The binder covers a helical face of a bacterial DUF2383 domain-containing protein, where acidic side chains lie alongside aromatic and other nonpolar ones. It is a nanobody of 122 residues, numbered sequentially along the chain. Every structure and outcome here is a computed prediction, with no experiment to confirm it.

Target sequence: MPSSREDVKTRIDAIEESYEFFLAYAAQGLTSDQGSKSGGQLRGFLSKTETALDGLRSAFDSLVAEESLKPSDTWSDVLEVLERDASATLATVRLVSVQEGISSQLIDNLNANIHFRALLTDLFLMDELIGA

Starting nanobody: QVQLVESGGGLVQAGGSLRLSCAASGLTFSKYSVGWFRQAPGKEREFVAAITILGRKKYADSVKGRFTISRDNSKNTQYLQMNSLKPEDTAVYYCAASRISLLSNPVFEIYWGQGTQVTVSS

Modelled complex:
């Protein structure tokens, strides 16, 4: 079974990799994801993002406990922020995922979404703090 | 025009160290995903290390703990510190850059250097 550290790192990597794909997709100028190779990959990365976000707070809680990260009150406060940003991002990603067609413009708007941007900032701060 | 110029290759004994440098002109490394690939004779070019556009460092499993990628934005230069070198590290090392990603998202052009030879003798 993967450690909590491995689980958290895998989730962060998945979100970053998906974001990189979304940037590339947004640049392609497609009117829909249907009928293109990139479109088939897009829904895969949306699903990967949903999976990485679902239970993300719990994954971090386990890491904090397993590694006895201190101060615990300060970690809890920041993880509340992370949880809110992750939940808002997950809701937005799910709404995008259920659209019949997903244009490059829609993904460009997802990439600019304030909650998604906040989540990415939270995760990169956390990644630096927990180290390699 | 974009140019990536590698330096620092050479011959080194197993267990030794080398530091590769790659200077760029025509693009600004701080705005790019930057990295290193290598190609041994008769083999396909393989990933070694990268810094993502979000600043995260990634390494091939075969070099983790031995190689360190870094970037000096004031000099528009990236580096690969290679420690504990093994004969299997022998290859031509290529500097690379992409606007988005070197690893997973090949929509944008990858800019390549000409390569620098690293030879690790046993």
């Amino acid at each position: 079974m993967p450690s909590s550290r491995e689980d958290v790192k895998t989730r962060i990597d998945a979100i970053e990799e998906s974001y990189e794909f979304f940037l590339a997709y947004a640049a392609q100028g497609l009117t829909s994801d249907q009928g293109s190779k990139s479109g088939g990959q897009l829904r895969g990365f949306l699903s990967k993002t949903e999976t990485a976000l679902d239970g993300l707070r719990s994954a971090f809680d386990s890491l904090v406990a397993e590694e006895s990260l201190k101060p615990s009150d300060t970690w809890s406060d920041v993880l509340e922020v992370l949880e809110r940003d992750a939940s808002a991002t997950l809701a937005t990603v799910r709404l995008v995922s259920v659209q019949e067609g997903i244009s490059s413009q829609l993904i460009d708007n997802l990439n600019a979404n304030i909650h998604f941007r906040a989540l990415l900032t939270d995760l990169f701060l956390m990644d630096e703090l927990i180290g390699a | 025009q974009v140019q990536l110029v590698e330096s620092g290759g050479g011959l080194v004994q197993a267990g030794g160290s080398l530091r590769l440098s790659c200077a760029a002109s025509g693009l600004t490394f701080s705005k790019y995903s930057v990295g290193w690939f290598r190609q041994a004779p008769g083999k396909e070019r393989e990933f070694v290390a990268a810094i993502t556009i979000l600043g995260r460092k990634k390494y091939a499993d075969s070099v983790k703990g031995r190689f360190t990628i870094s970037r000096d934005n004031s000099k528009n230069t990236q580096y690969l510190q290679m420690n504990s070198l093994k004969p299997e590290d022998t290859a031509v090392y290529y500097c690379a850059a992409s606007r988005i990603s070197l690893l997973s998202n090949p929509v944008f052009e990858i800019y390549w250097g000409q390569g620098t030879q690293v030879t690790v003798s046993s």

At the outset, the nanobody's CDR2 loop sits against target residues Asp13, Glu16, Tyr19, Phe124 and Asp127, while CDR3 reaches Glu20, Leu23, Ala24 and Ala27. Each design is compared with the working design, the best so far, which is initially the starting nanobody. All swaps are in the nanobody, and the residues they contact belong to the target.

## Design 1: Thr52 and Leu54

This design has arginine in place of Thr52 and asparagine in place of Leu54, both in CDR2. Thr52 hydrogen-bonds to Glu16, and Leu54 rests against Glu16, Tyr19 and Phe124. By the model, the nanobody is far less likely to bind. No reliable pose emerges. Crowding at 52 or lost nonpolar contact at 54 could be responsible, but the pair cannot be separated.

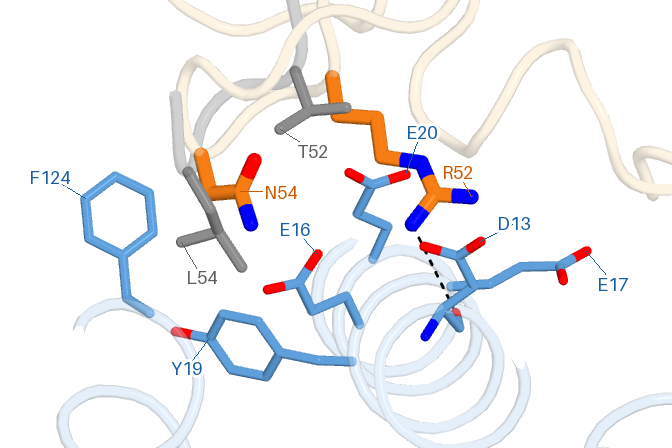
Arginine in place of Thr52 and asparagine in place of Leu54 near Glu16, Tyr19 and Phe124, with old side chains gray, new ones orange and target residues blue. Here and below, any dashes link polar atoms that lie close in one sampled model; only those that persist from model to model count as bonds in the text.

## Design 2: Leu54 and Ser104

Aspartate goes in place of Leu54, next to Glu16, Tyr19 and Phe124, and histidine in place of CDR3's Ser104, which only grazes Glu17. Predicted binding is much weaker, and the model cannot place the nanobody with confidence. A carboxylate beside Glu16 and aromatic rings is a plausible cause, though the histidine may contribute.

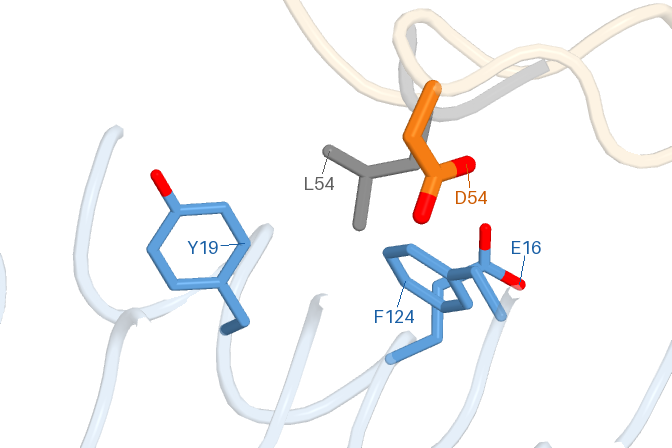
Aspartate in place of Leu54, overlaid on the earlier pose beside Glu16, Tyr19 and Phe124.

## Design 3: Asn105

Here CDR3 carries valine in place of Asn105, which has no consistent contact with the target. Predicted binding is essentially unchanged. The valine reaches Phe21, but that contact apparently adds little, and the swap is not kept.

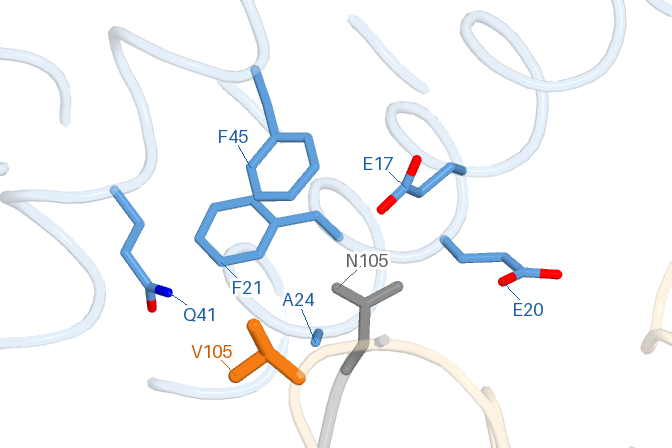
Valine in place of Asn105, with Phe21, Gln41 and Phe45 among the target residues drawn.

## Design 4: Ser101

The swap is valine in place of Ser101, a CDR3 residue that hydrogen-bonds to Glu20. The model finds this design less likely to bind and gives it no dependable pose. A branched, nonpolar side chain probably suits the neighboring carboxylate less well than a small hydroxyl does.

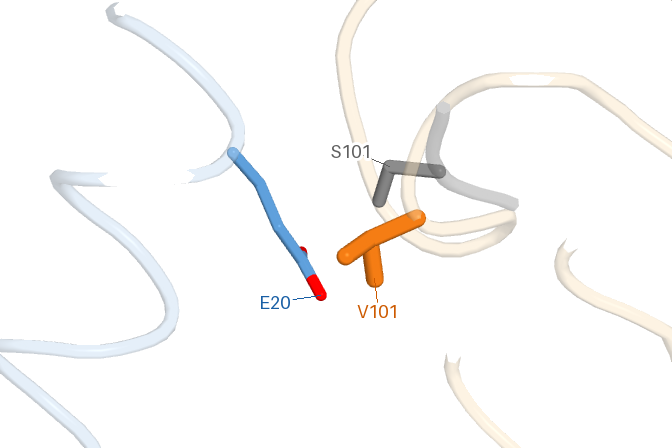
Valine in place of Ser101, superimposed on the earlier pose next to Glu20.

## Design 5: Leu54

Phenylalanine in place of Leu54 changes the side chain lying against Glu16, Tyr19 and Phe124. Predicted binding is stronger, and this becomes the working design. The partners stay the same, so the gain probably comes from a larger, flat ring fitting the aromatic patch more fully.

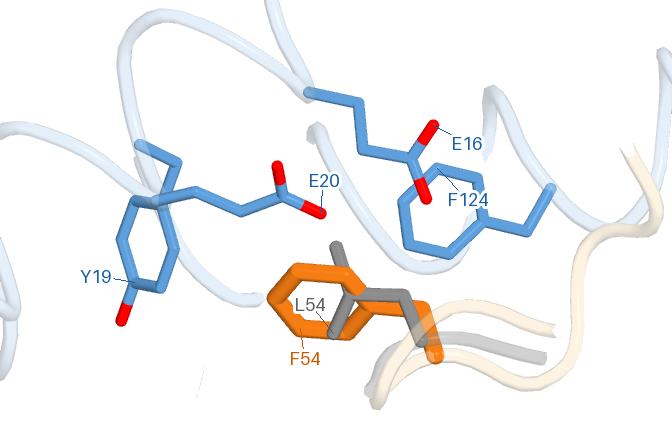
Phenylalanine in place of Leu54 among Glu16, Tyr19, Glu20 and Phe124.

## Design 6: Phe54

Next comes valine in place of Phe54, the ring that meets Glu16, Tyr19 and Phe124. This design is much less likely to bind, by the model, and its pose is uncertain. Valine is nonpolar too, but probably too short to span the patch.

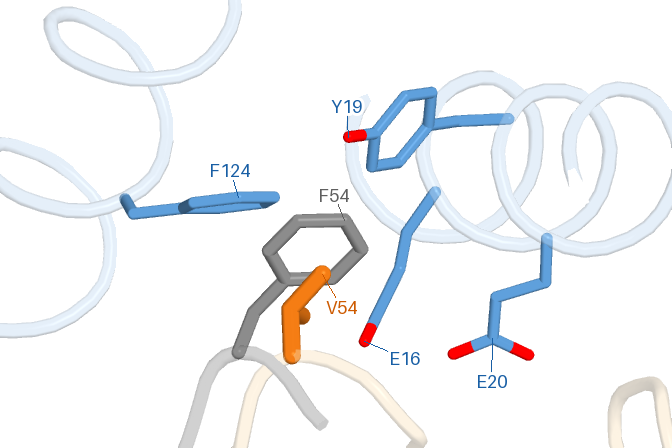
Valine in place of Phe54, shown with Glu16, Tyr19, Glu20 and Phe124.

## Design 7: Ser33 and Ile100

This design combines asparagine in place of Ser33, a CDR1 residue with no stable contact, and valine in place of Ile100, which lies against Glu20, Leu23 and Ala24 from CDR3. Predicted binding strengthens, and both swaps enter the working design.

Asn33 hydrogen-bonds to Glu20, and Val100 sits on Phe21. The rest of CDR3 shifts as well: Ser101 trades Glu20 for Glu17, Val107 leaves Ala24 for Lys37, and the backbone of Asn105 bonds to Gln41. The new hydrogen bond from CDR1, the reseated loop or both may explain the gain, so neither swap takes the credit alone.

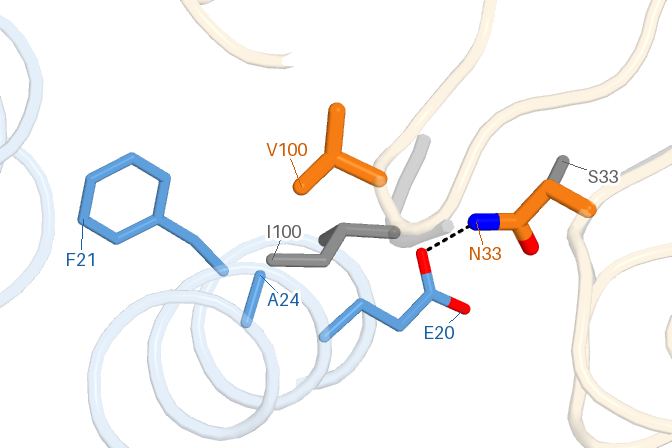
Valine in place of Ile100 and asparagine in place of Ser33 near Glu20, Phe21 and Ala24, with the old binder laid onto the new pose.

## Design 8: Thr52 and Val107

Glutamine in place of Thr52 is paired with threonine in place of Val107. Thr52 hydrogen-bonds to Glu16, while Val107 touches Lys37 and Ser38 and bonds to Gln41 through its backbone. Predicted binding is far weaker.

Both new residues keep the packing but lose the hydrogen bonds. The nanobody's Lys58 also loses its salt bridge to Glu16, and Asn105 its bond to Gln41, although Phe54 picks up Leu23. Polar contacts suffer in both loops, so either swap could be the cause.

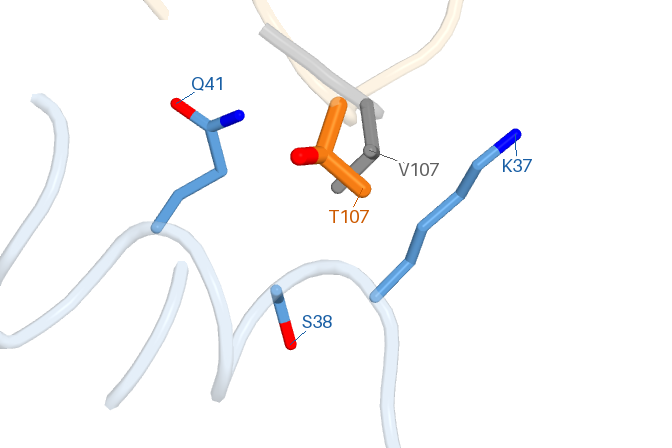
Threonine in place of Val107, beside Lys37, Ser38 and Gln41.

## Design 9: Phe54

Leucine in place of Phe54 restores the starting residue where the ring now touches Glu16, Tyr19, Glu20 and Phe124. The result is weaker predicted binding. Leucine holds on to Glu16 and Tyr19 but no longer reaches Glu20 or Phe124, which suggests that the ring's extra reach still matters after the shift in CDR3.

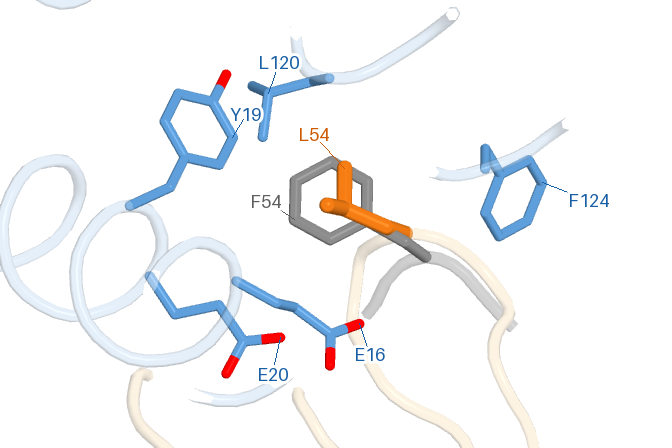
Leucine in place of Phe54, with Glu16, Tyr19, Glu20, Leu120 and Phe124.

## Design 10: Ile53 and Phe54

CDR2 receives arginine in place of Ile53, which leans on Glu20, and tyrosine in place of Phe54, which contacts Glu16, Tyr19, Glu20 and Phe124. By the model, binding becomes far less likely, with no trustworthy pose. The arginine may be too bulky, or the tyrosine hydroxyl may lack room or a partner. Neither is tested alone.

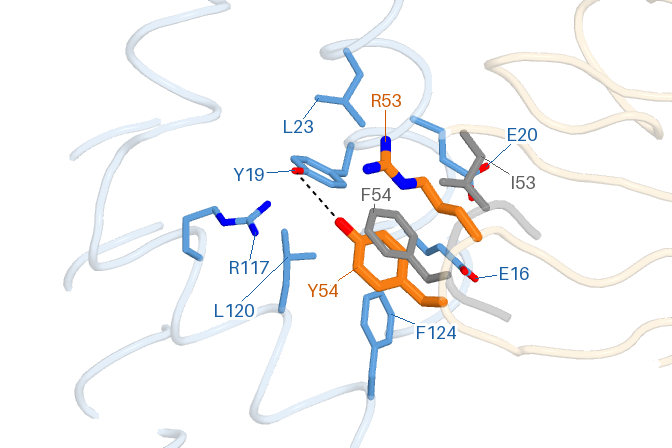
Tyrosine in place of Phe54 and arginine in place of Ile53, near Glu16, Tyr19, Glu20, Arg117 and Phe124.

## Design 11: Phe54

Arginine in place of Phe54 brings a positive charge to the spot bordered by Glu16, Tyr19, Glu20 and Phe124. Predicted binding is much weaker. Arg54 touches Glu16 and Phe124 but forms no salt bridge and misses Tyr19.

Nearby, the nanobody's Arg56 loses its packing and approaches the like-charged Lys9 of the target, while Lys58 loses its bridge to Glu16. A new contact between Ser104 and Phe45 does not compensate. Despite the surrounding acids, this position seems to need nonpolar bulk.

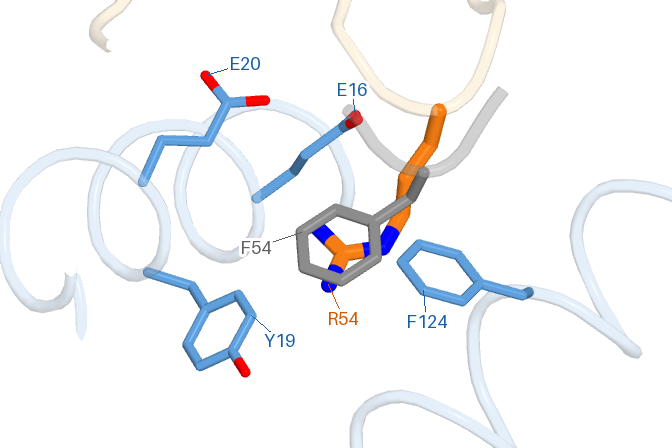
Arginine in place of Phe54, drawn with Glu16, Tyr19, Glu20 and Phe124.

## Design 12: Pro106

This design has threonine in place of Pro106, a CDR3 residue that just brushes Gln41. It is more likely to bind, by the model, and becomes the working design. Thr106 settles against Phe21 and Phe45. Its methyl group may suit those rings, and removing proline's backbone constraint may help the loop reach them.

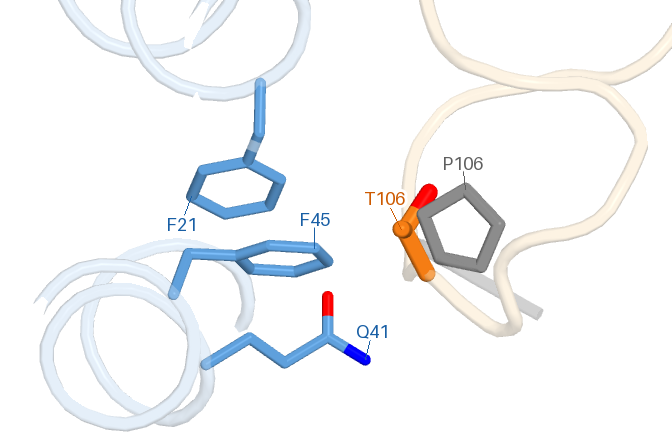
Threonine in place of Pro106, with Phe21, Gln41 and Phe45.

## Design 13: Val100

Tyrosine goes in place of Val100, whose partner is Phe21. Predicted binding weakens sharply. The tyrosine touches Glu17, Glu20 and Phe21 and hydrogen-bonds to Glu17, yet Ser101 loses Glu17 and the backbone of Val107 loses Gln41. The large ring probably pushes CDR3 out of position, costing more than its own contacts add.

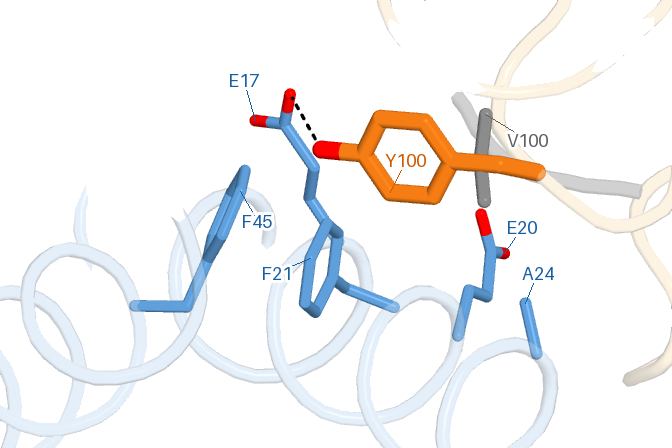
Tyrosine in place of Val100, near Glu17, Glu20 and Phe21.

## Design 14: Asn105

The swap is arginine in place of Asn105, which now bonds to Gln41 through its backbone. Predicted binding stays about level, and asparagine is retained. Arg105 makes the same backbone bond. Together with the earlier valine, this suggests that the side chain here matters little.

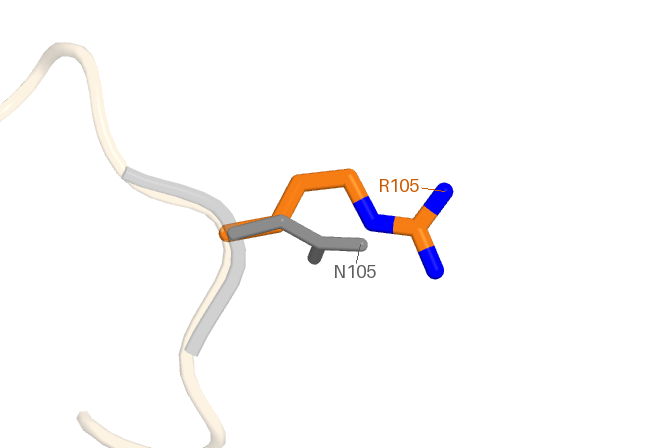
Arginine in place of Asn105, with no target residue close enough to be drawn.

## Design 15: Thr52

Histidine in place of Thr52 changes a residue that both touches and hydrogen-bonds to Glu16. The model rates this design far less likely to bind. His52 still touches Glu16 but makes no hydrogen bond, and Lys58 loses its salt bridges to Glu16 and Glu17. Threonine's small hydroxyl-bearing side chain seems to satisfy Glu16 while leaving room for the lysine, which also fits the paired designs with arginine and glutamine here.

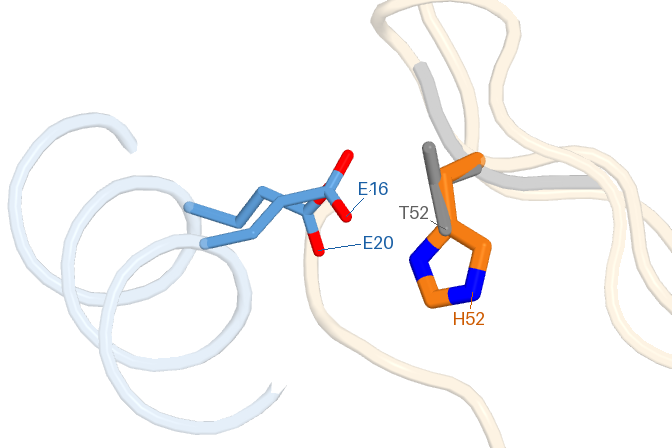
Histidine in place of Thr52, beside Glu16 and Glu20.

## Design 16: Arg56

Here CDR2 has aspartate in place of Arg56, which forms salt bridges with Asp13, Glu16 and Asp127 and lies against Phe124. Predicted binding is far weaker. Asp56 faces the same acids with a negative charge, and both Thr52 and Lys58 lose their bonds to Glu16. Repulsion most likely unsettles the loop's whole polar network.

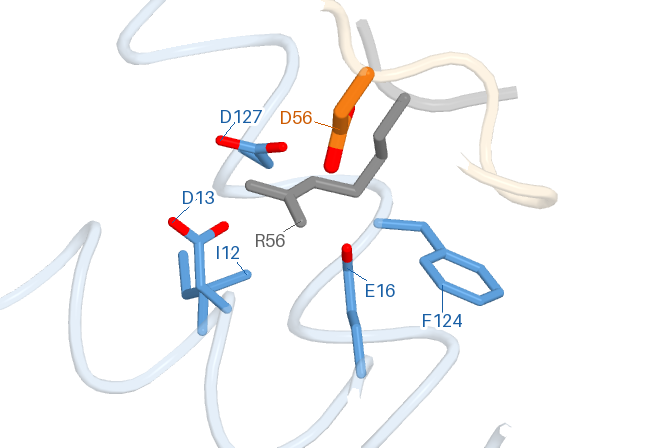
Aspartate in place of Arg56, among Ile12, Asp13, Glu16, Phe124 and Asp127.

## Design 17: Ser104

Asparagine goes in place of Ser104, which now hydrogen-bonds to Glu17. Predicted binding hardly changes, so serine stays. Asn104 gives up the hydrogen bond but rests against Glu17 and Phe45, apparently an even trade.

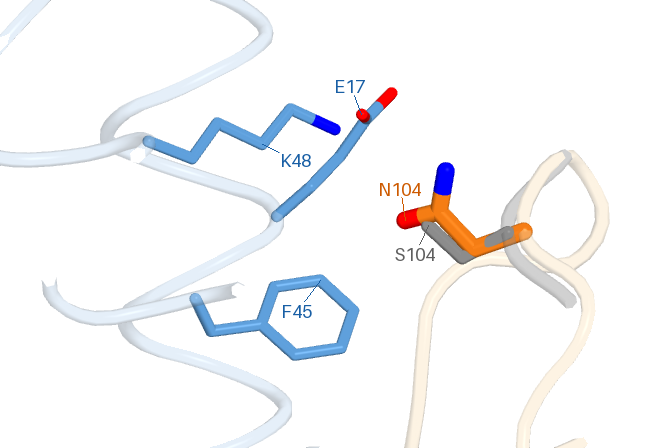
Asparagine in place of Ser104, with Glu17, Phe45 and Lys48.

The best design overall is design 12, which carries Asn33, Phe54, Val100 and Thr106. Its predicted binding is much stronger than that of the starting nanobody, and the model is confident of its interface.

Final nanobody: QVQLVESGGGLVQAGGSLRLSCAASGLTFSKYNVGWFRQAPGKEREFVAAITIFGRKKYADSVKGRFTISRDNSKNTQYLQMNSLKPEDTAVYYCAASRVSLLSNTVFEIYWGQGTQVTVSS

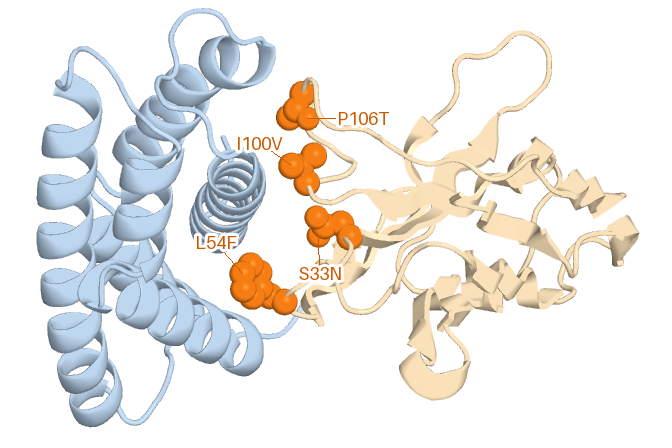
The whole final complex, with the target pale blue, the nanobody pale orange and side chains that differ from the start as orange spheres.

On the CDR2 side, the predictions favor a nanobody that answers the target's acids with well-placed charges and hydrogen-bond donors. Arg56 bridges Asp13, Glu16 and Asp127, Lys58 bridges Asp13, Glu16 and Glu17, and the small Thr52 bonds to Glu16. Position 54 does best with phenylalanine against Tyr19 and Phe124. Glu20 is met by Ile53 and by Asn33 from CDR1, whose benefit is seen only together with Val100.

In CDR3, they favor compact side chains: valine at 100 against Phe21, serine at 101 beside Glu17 and Glu20, and threonine at 106 against Phe21 and Phe45. Val107 and Phe108 extend the contact to Lys37, Ser38 and Ala24, while backbone bonds hold Gln41. Positions 104 and 105 tolerate the single swaps tried there. The modelled results argue against larger residues at 52, small or charged ones at 54, an acid at 56, a bulky ring at 100 and a branched nonpolar side chain at 101.